Side-chain changes in a nanobody designed against a SPOR domain-containing protein

The target was a SPOR domain-containing protein from Rhodobacterales: MTRNILTLSIVFLMATGLTATAQAACVAEYKAKRDNPLELYYNVAQISGPCTKANARAQLQAQLARQGLTLLKVLSVRNQ

The starting nanobody, numbered sequentially along its chain, was: EVQLVESGGGLVQPGGSLRLSCAASGFTSGKAVMAWFRQAPGKEREGVSGISISDGSTYYADSVKGRFTISSDNAKNTVYLQMNSLRPEDTAVYYCARSDYISFHYFNENAYEYWGKGTLVTVSS

Here is the predicted structure of the unmutated complex.
């Protein structure tokens, strides 16, 4: 019983610890647009997962599409 | 073609006033954000004030609130920074910046595509 609890707790703590520490804020700066009428936007968003332009682009593209916006460019990503 | 020209810098005593101007030319968009940044010797450049040309909303750094006023004259494509009650720590090169993108991040330098050359403000006895 204690070995099973410890094994599960170790895995849970490692996953929790990794997700907690790995969720140090990744911030992306980006440009987007809305059409009809054309409006251009600069904004900043928090990104989950790997702090890379590729990951930020995929997340932002999906997120912005739900708001009727088109991602134009990811300018930067940085851990805070 | 696209140009931002600052003017109005100079030497002024503590407690004095200056008015900076930023004349913009070569722009066609009425939707813009403009801002003033400053850089003191040996320091990082910091945001001072910003204005949305489309709706007139304004922003100020805490260090200048109540002393500085940003305004625009859209007929002249010019933005102003009225600086009152000047202090020695306001000594810096002041830069005008502009973006054609709507932004609420007035003090993020990456929000701005266009920058002037700067005008020096010295506050000293």

All structures were predicted, and every effect described here reflects a computed assessment of the interface rather than a measurement.

The first variant, D100E+I102G+A111F, scored below its parent, the starting design. In that parent's CDR3, Asp100 grazed target Leu40, Ala111 rested on target Tyr42, and Ile102 lay against target Glu39 and Tyr41 while forming backbone hydrogen bonds with Leu40 and Tyr42. Glycine may have loosened this pairing, but the variant could not be placed reliably on the target, and no single change could be blamed.

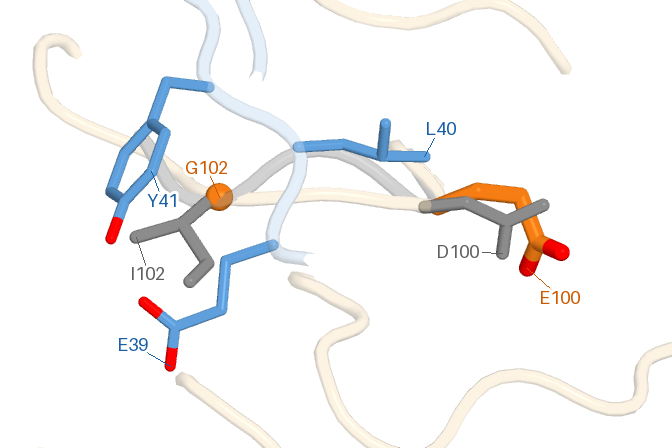
I102G and D100E overlaid on the parent's pose near target Glu39, Leu40 and Tyr41, with old side chains gray, new ones orange and target residues blue. Here and below, any dashes link polar atoms that lie close in one sampled model; the text follows the consensus of the predictions, so the two can differ.

S103G+N110S+A111L, all in CDR3, also scored below the starting design. Binder Ser103 and Ala111 had both touched target Tyr42, and Asn110 had hydrogen-bonded to target Glu29. The binding mode became uncertain, leaving lost contacts and crowding by leucine as possible explanations.

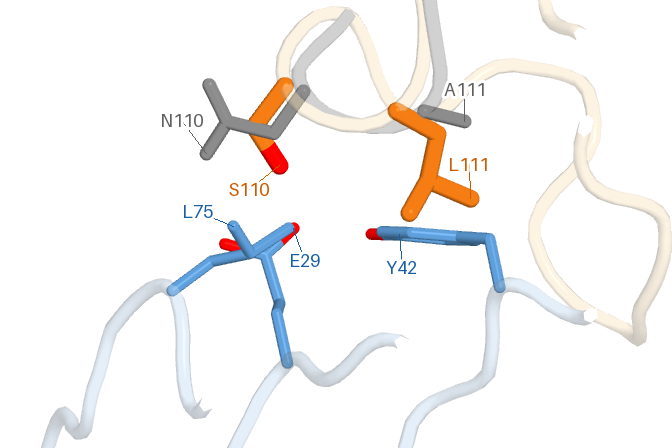
N110S and A111L overlaid on the parent's pose near target Glu29, Tyr42 and Leu75.

Y101M alone scored below the parent. Tyr101, in CDR3, had nestled against target Lys31, Leu40, Tyr41 and Tyr42, whereas the methionine variant had no dependable placement. A flexible chain probably filled this site less well than a flat ring.

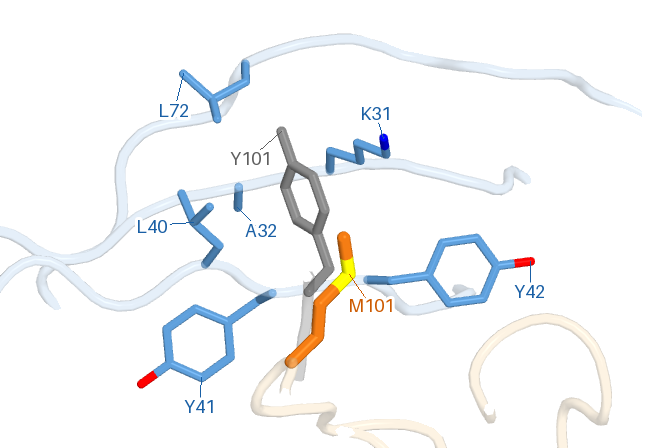
Y101M beside target Lys31, Leu40, Tyr41 and Tyr42.

Y101S+H105L likewise came in below the parent. Besides removing the ring at binder position 101, it replaced CDR3 His105, which had lain along target Tyr42, Asn43 and Val44 and hydrogen-bonded to Asn43. Leucine's side chain cannot make that bond, although the uncertain model did not reveal which loss mattered.

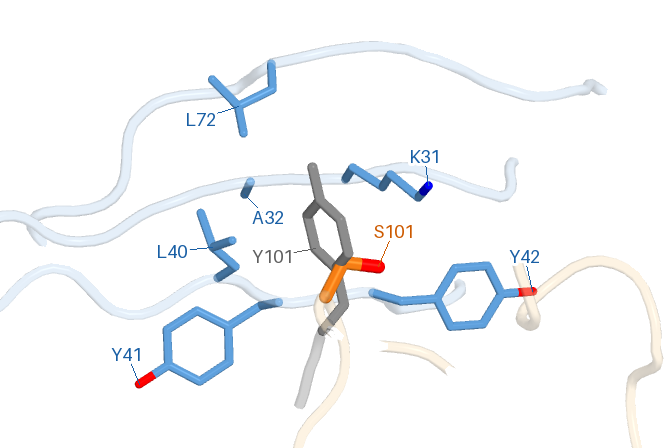
Y101S overlaid on the parent's pose near target Lys31, Leu40, Tyr41 and Tyr42.

Y101F+E113M scored below the parent and gave no trustworthy complex. Phenylalanine kept the ring, but methionine removed the charge with which CDR3 Glu113 had formed a salt bridge to target Lys31. The lost charge pair was a plausible but unproven cause.

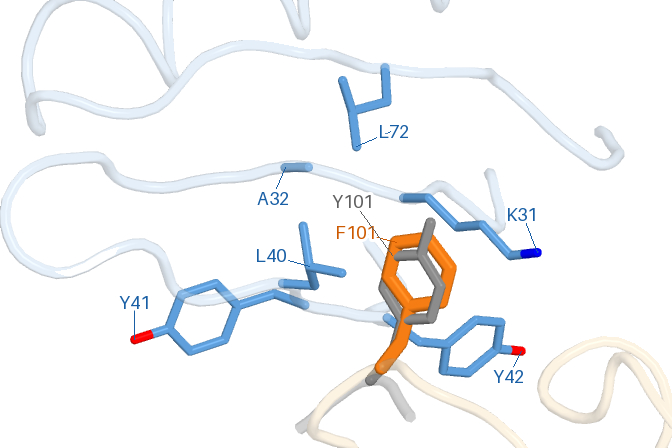
Y101F beside target Lys31, Leu40, Tyr41 and Tyr42.

S103T scored far above the starting design and became the parent. Binder Ser103 had simply rested against target Tyr42; threonine kept that contact and added a hydrogen bond to the Tyr42 backbone. Its extra methyl group may have held the hydroxyl in a suitable orientation toward the target strand.

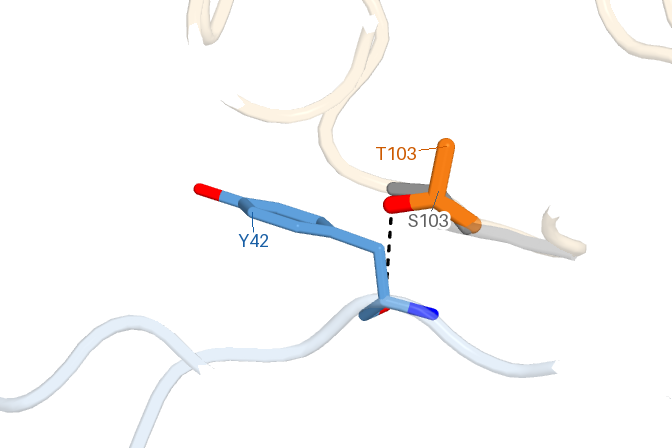
S103T beside target Tyr42.

Y101G fell far below this new parent. Glycine removed the entire side chain that had touched target Lys31, Leu40, Tyr41 and Tyr42, and the arrangement of the two proteins became doubtful. This single change suggested that the ring was a major anchor, though added loop flexibility could have contributed.

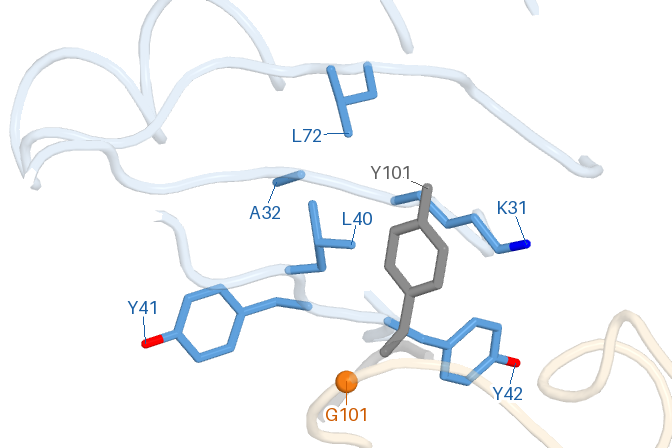
Y101G overlaid on the parent's pose near target Lys31, Leu40, Tyr41 and Tyr42.

V33T+Y101D+A111Y scored far below the parent as well. Binder Val33, in CDR1, had made no consistent target contact. Aspartate put a short, charged group where the ring had packed, and tyrosine added bulk where Ala111 had met target Tyr42. Either might have been disruptive, but the model was too uncertain to tell.

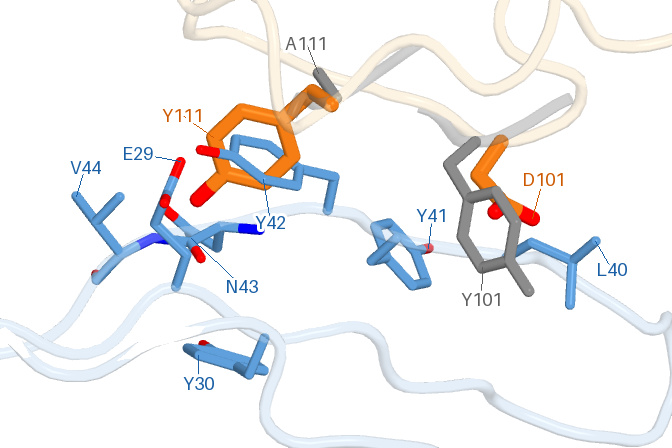
Y101D and A111Y overlaid on the parent's pose near target Glu29, Leu40, Tyr41 and Tyr42.

With K31R+Y101P+T103R, the design again scored far below the parent and lacked a credible placement. The binder's own Lys31, in CDR1, had formed a salt bridge with target Glu39, which arginine could in principle retain. Losing the ring at 101 and the threonine at 103 seemed likelier causes, though neither was isolated here.

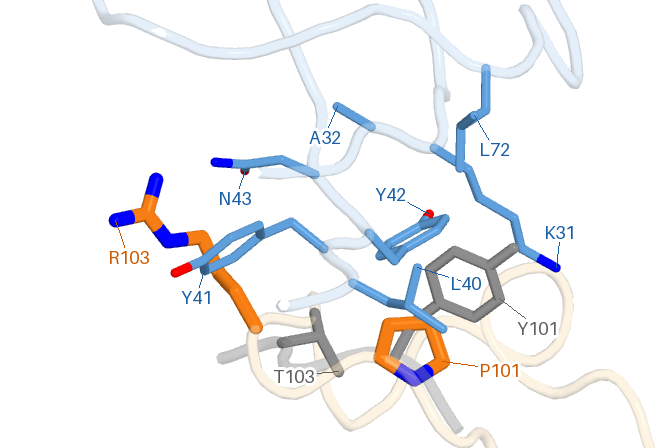
Y101P and T103R overlaid on the parent's pose near target Leu40, Tyr41, Tyr42 and Asn43.

Y101R+N108I+N110H ended far below the parent. In CDR3, Asn108 and Asn110 had hydrogen-bonded to target Tyr42 and Glu29, respectively. Arginine at 101 would bring a positive charge near target Lys31, and isoleucine has no polar side-chain group, but no reliable complex emerged to test these explanations.

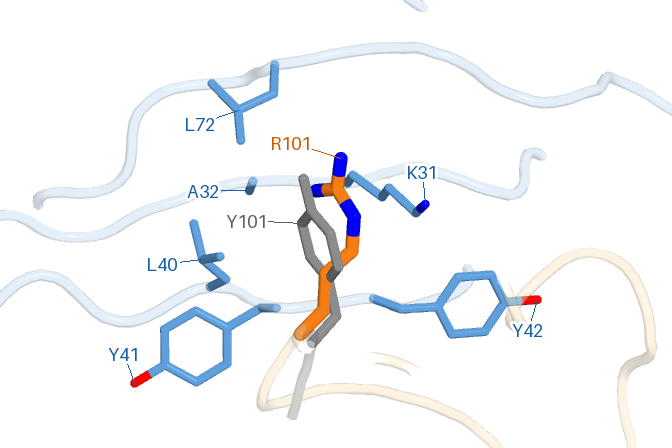
Y101R overlaid on the parent's pose near target Lys31, Leu40, Tyr41 and Tyr42.

Y101F+I102L+F104E scored above the parent and was carried forward. Binder Phe101 kept the tyrosine's contacts and also reached target Leu72, a suitable neighbour for a nonpolar ring. Leu102 preserved the backbone pairing and the contact with target Tyr41, while CDR3 position 104 had no lasting target contact before or after. The gain could not be assigned to one change, but phenylalanine's acceptance here pointed toward E113M as the earlier liability in Y101F+E113M.

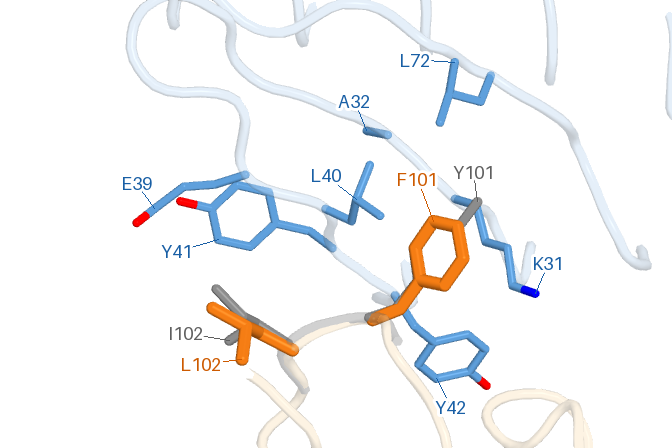
Y101F and I102L beside target Lys31, Leu40, Tyr41, Tyr42 and Leu72.

K31V+T103R scored far below the updated parent, with no convincing placement. Valine could not maintain binder Lys31's salt bridge to target Glu39, and arginine replaced the hydroxyl-bearing side chain beside the target Tyr42 backbone. Both variants containing Arg103 had now fared poorly, though each carried other changes.

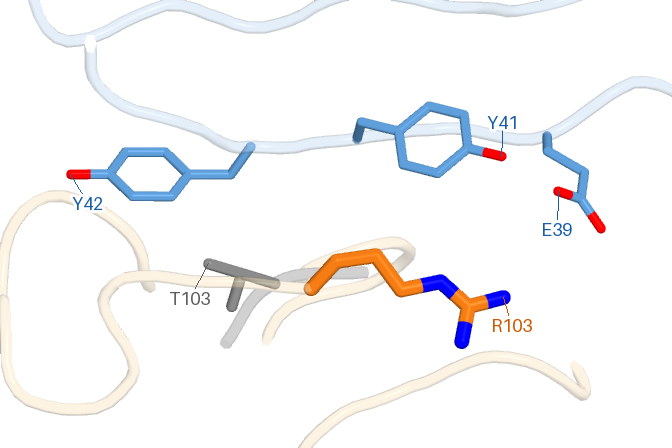
T103R overlaid on the parent's pose near target Glu39, Tyr41 and Tyr42.

F101M+N108S also landed far below the parent. The complex remained defined: binder Met101 kept the ring's other contacts but lost target Leu72, and Ser108 touched target Tyr42 without the asparagine's hydrogen bond. The result agreed with the earlier Y101M variant, although both changes could have contributed.

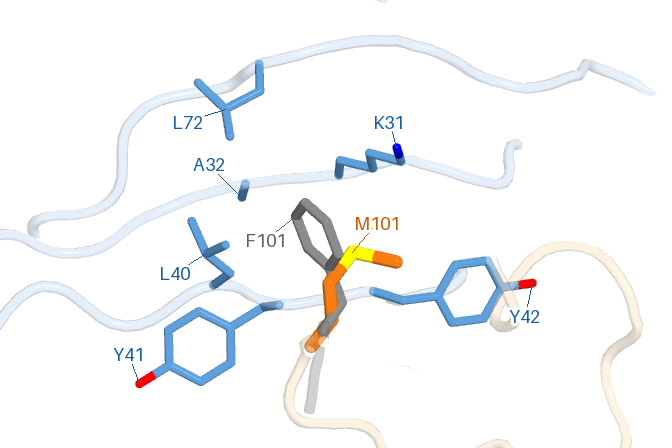
F101M beside target Lys31, Leu40, Tyr41, Tyr42 and Leu72.

L102I+Y106L+N108R scored about level with the parent and was not kept. Binder Ile102 made the same contacts as leucine, and CDR3 position 106 had no persistent target partner with either residue. Arg108 exchanged the hydrogen bond to target Tyr42 for a salt bridge with Glu29, while lying against Tyr42 and Val44. Binder Phe101 also lost touch with target Leu72, so gains and losses may have cancelled.

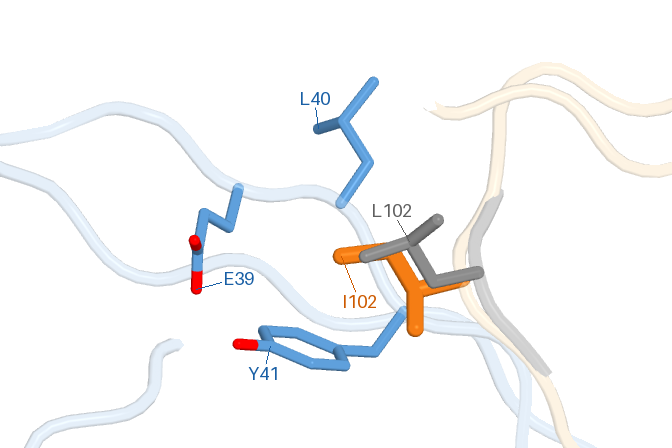
L102I beside target Glu39, Leu40 and Tyr41.

N108R by itself was also roughly even with the parent, which therefore retained asparagine. The long, positive side chain again reached target Glu29 and Val44 at the expense of the hydrogen bond to Tyr42. The new salt bridge apparently did little more than offset that loss.

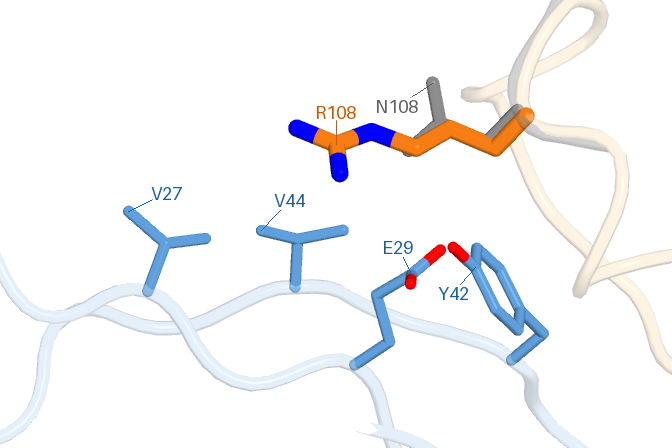
N108R beside target Glu29, Tyr42 and Val44.

D55S+D100P scored above the parent and was adopted. Binder position 55, in CDR2, had no regular target contact with either residue. Pro100 settled against target Leu40, which aspartate had only brushed. Its nonpolar ring suited leucine and may have stiffened CDR3 just ahead of the backbone pairing, but a contribution from D55S could not be excluded.

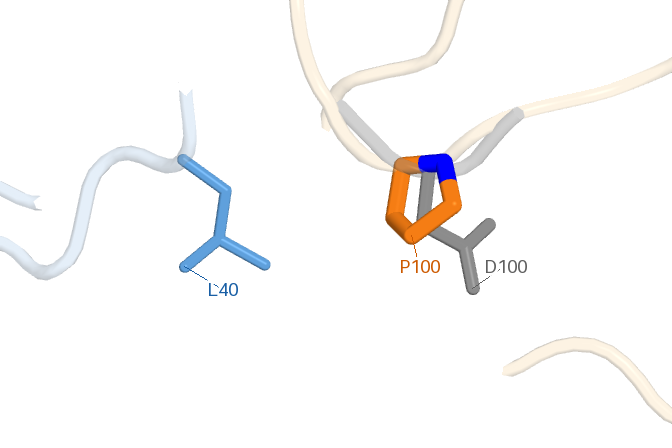
D100P beside target Leu40.

F101I+L102F+E113G scored far below that parent. It removed the binder's ring at 101, enlarged the backbone-pairing residue at 102 and took away the partner of target Lys31 at 113. The predicted placement was unreliable, so these effects could not be separated.

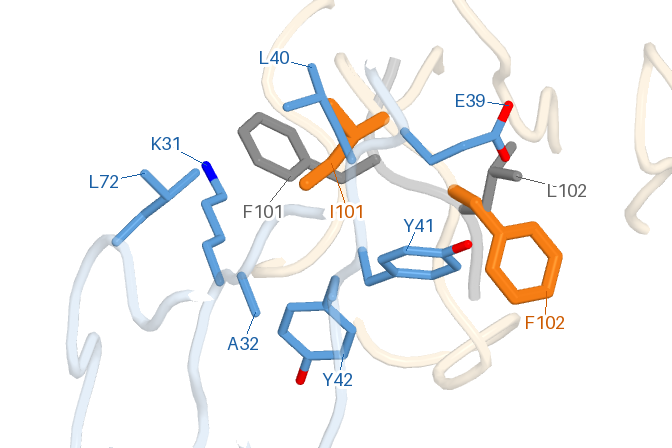
F101I and L102F overlaid on the parent's pose near target Lys31, Leu40, Tyr41, Tyr42 and Leu72.

The best design combined D55S+D100P+Y101F+I102L+S103T+F104E. It scored far above the starting nanobody and had a confidently predicted interface.

Its sequence was: EVQLVESGGGLVQPGGSLRLSCAASGFTSGKAVMAWFRQAPGKEREGVSGISISSGSTYYADSVKGRFTISSDNAKNTVYLQMNSLRPEDTAVYYCARSPFLTEHYFNENAYEYWGKGTLVTVSS

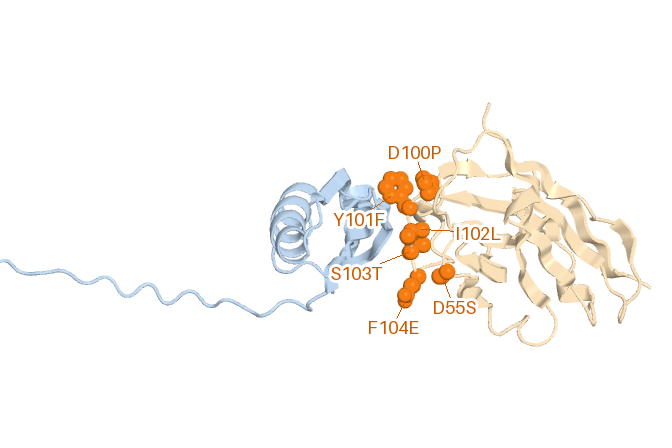
The final complex, with the target pale blue, the binder pale orange and side chains that differ from the start shown as orange spheres.

Overall, the predictions favored a CDR3 that paired with the target strand through backbone bonds to Leu40 and Tyr42, made by leucine or isoleucine at binder position 102. The clearest preferences were an aromatic ring at 101, lying against target Lys31, Leu40, Tyr41 and Tyr42, and threonine at 103, hydrogen-bonded to the Tyr42 backbone. Proline at 100 appeared to suit target Leu40, and position 108 accepted either asparagine or arginine.

The favored designs also kept binder Lys31 opposite target Glu39, Glu113 opposite target Lys31, His105 at target Asn43, Asn110 at target Glu29 and a small Ala111 against target Tyr42, although none of these was changed alone. The predictions argued most strongly against a nonaromatic residue at 101. More tentatively, they disfavored glycine at 102 or 103, arginine at 103, bulky residues at 111 and removal of either original salt bridge.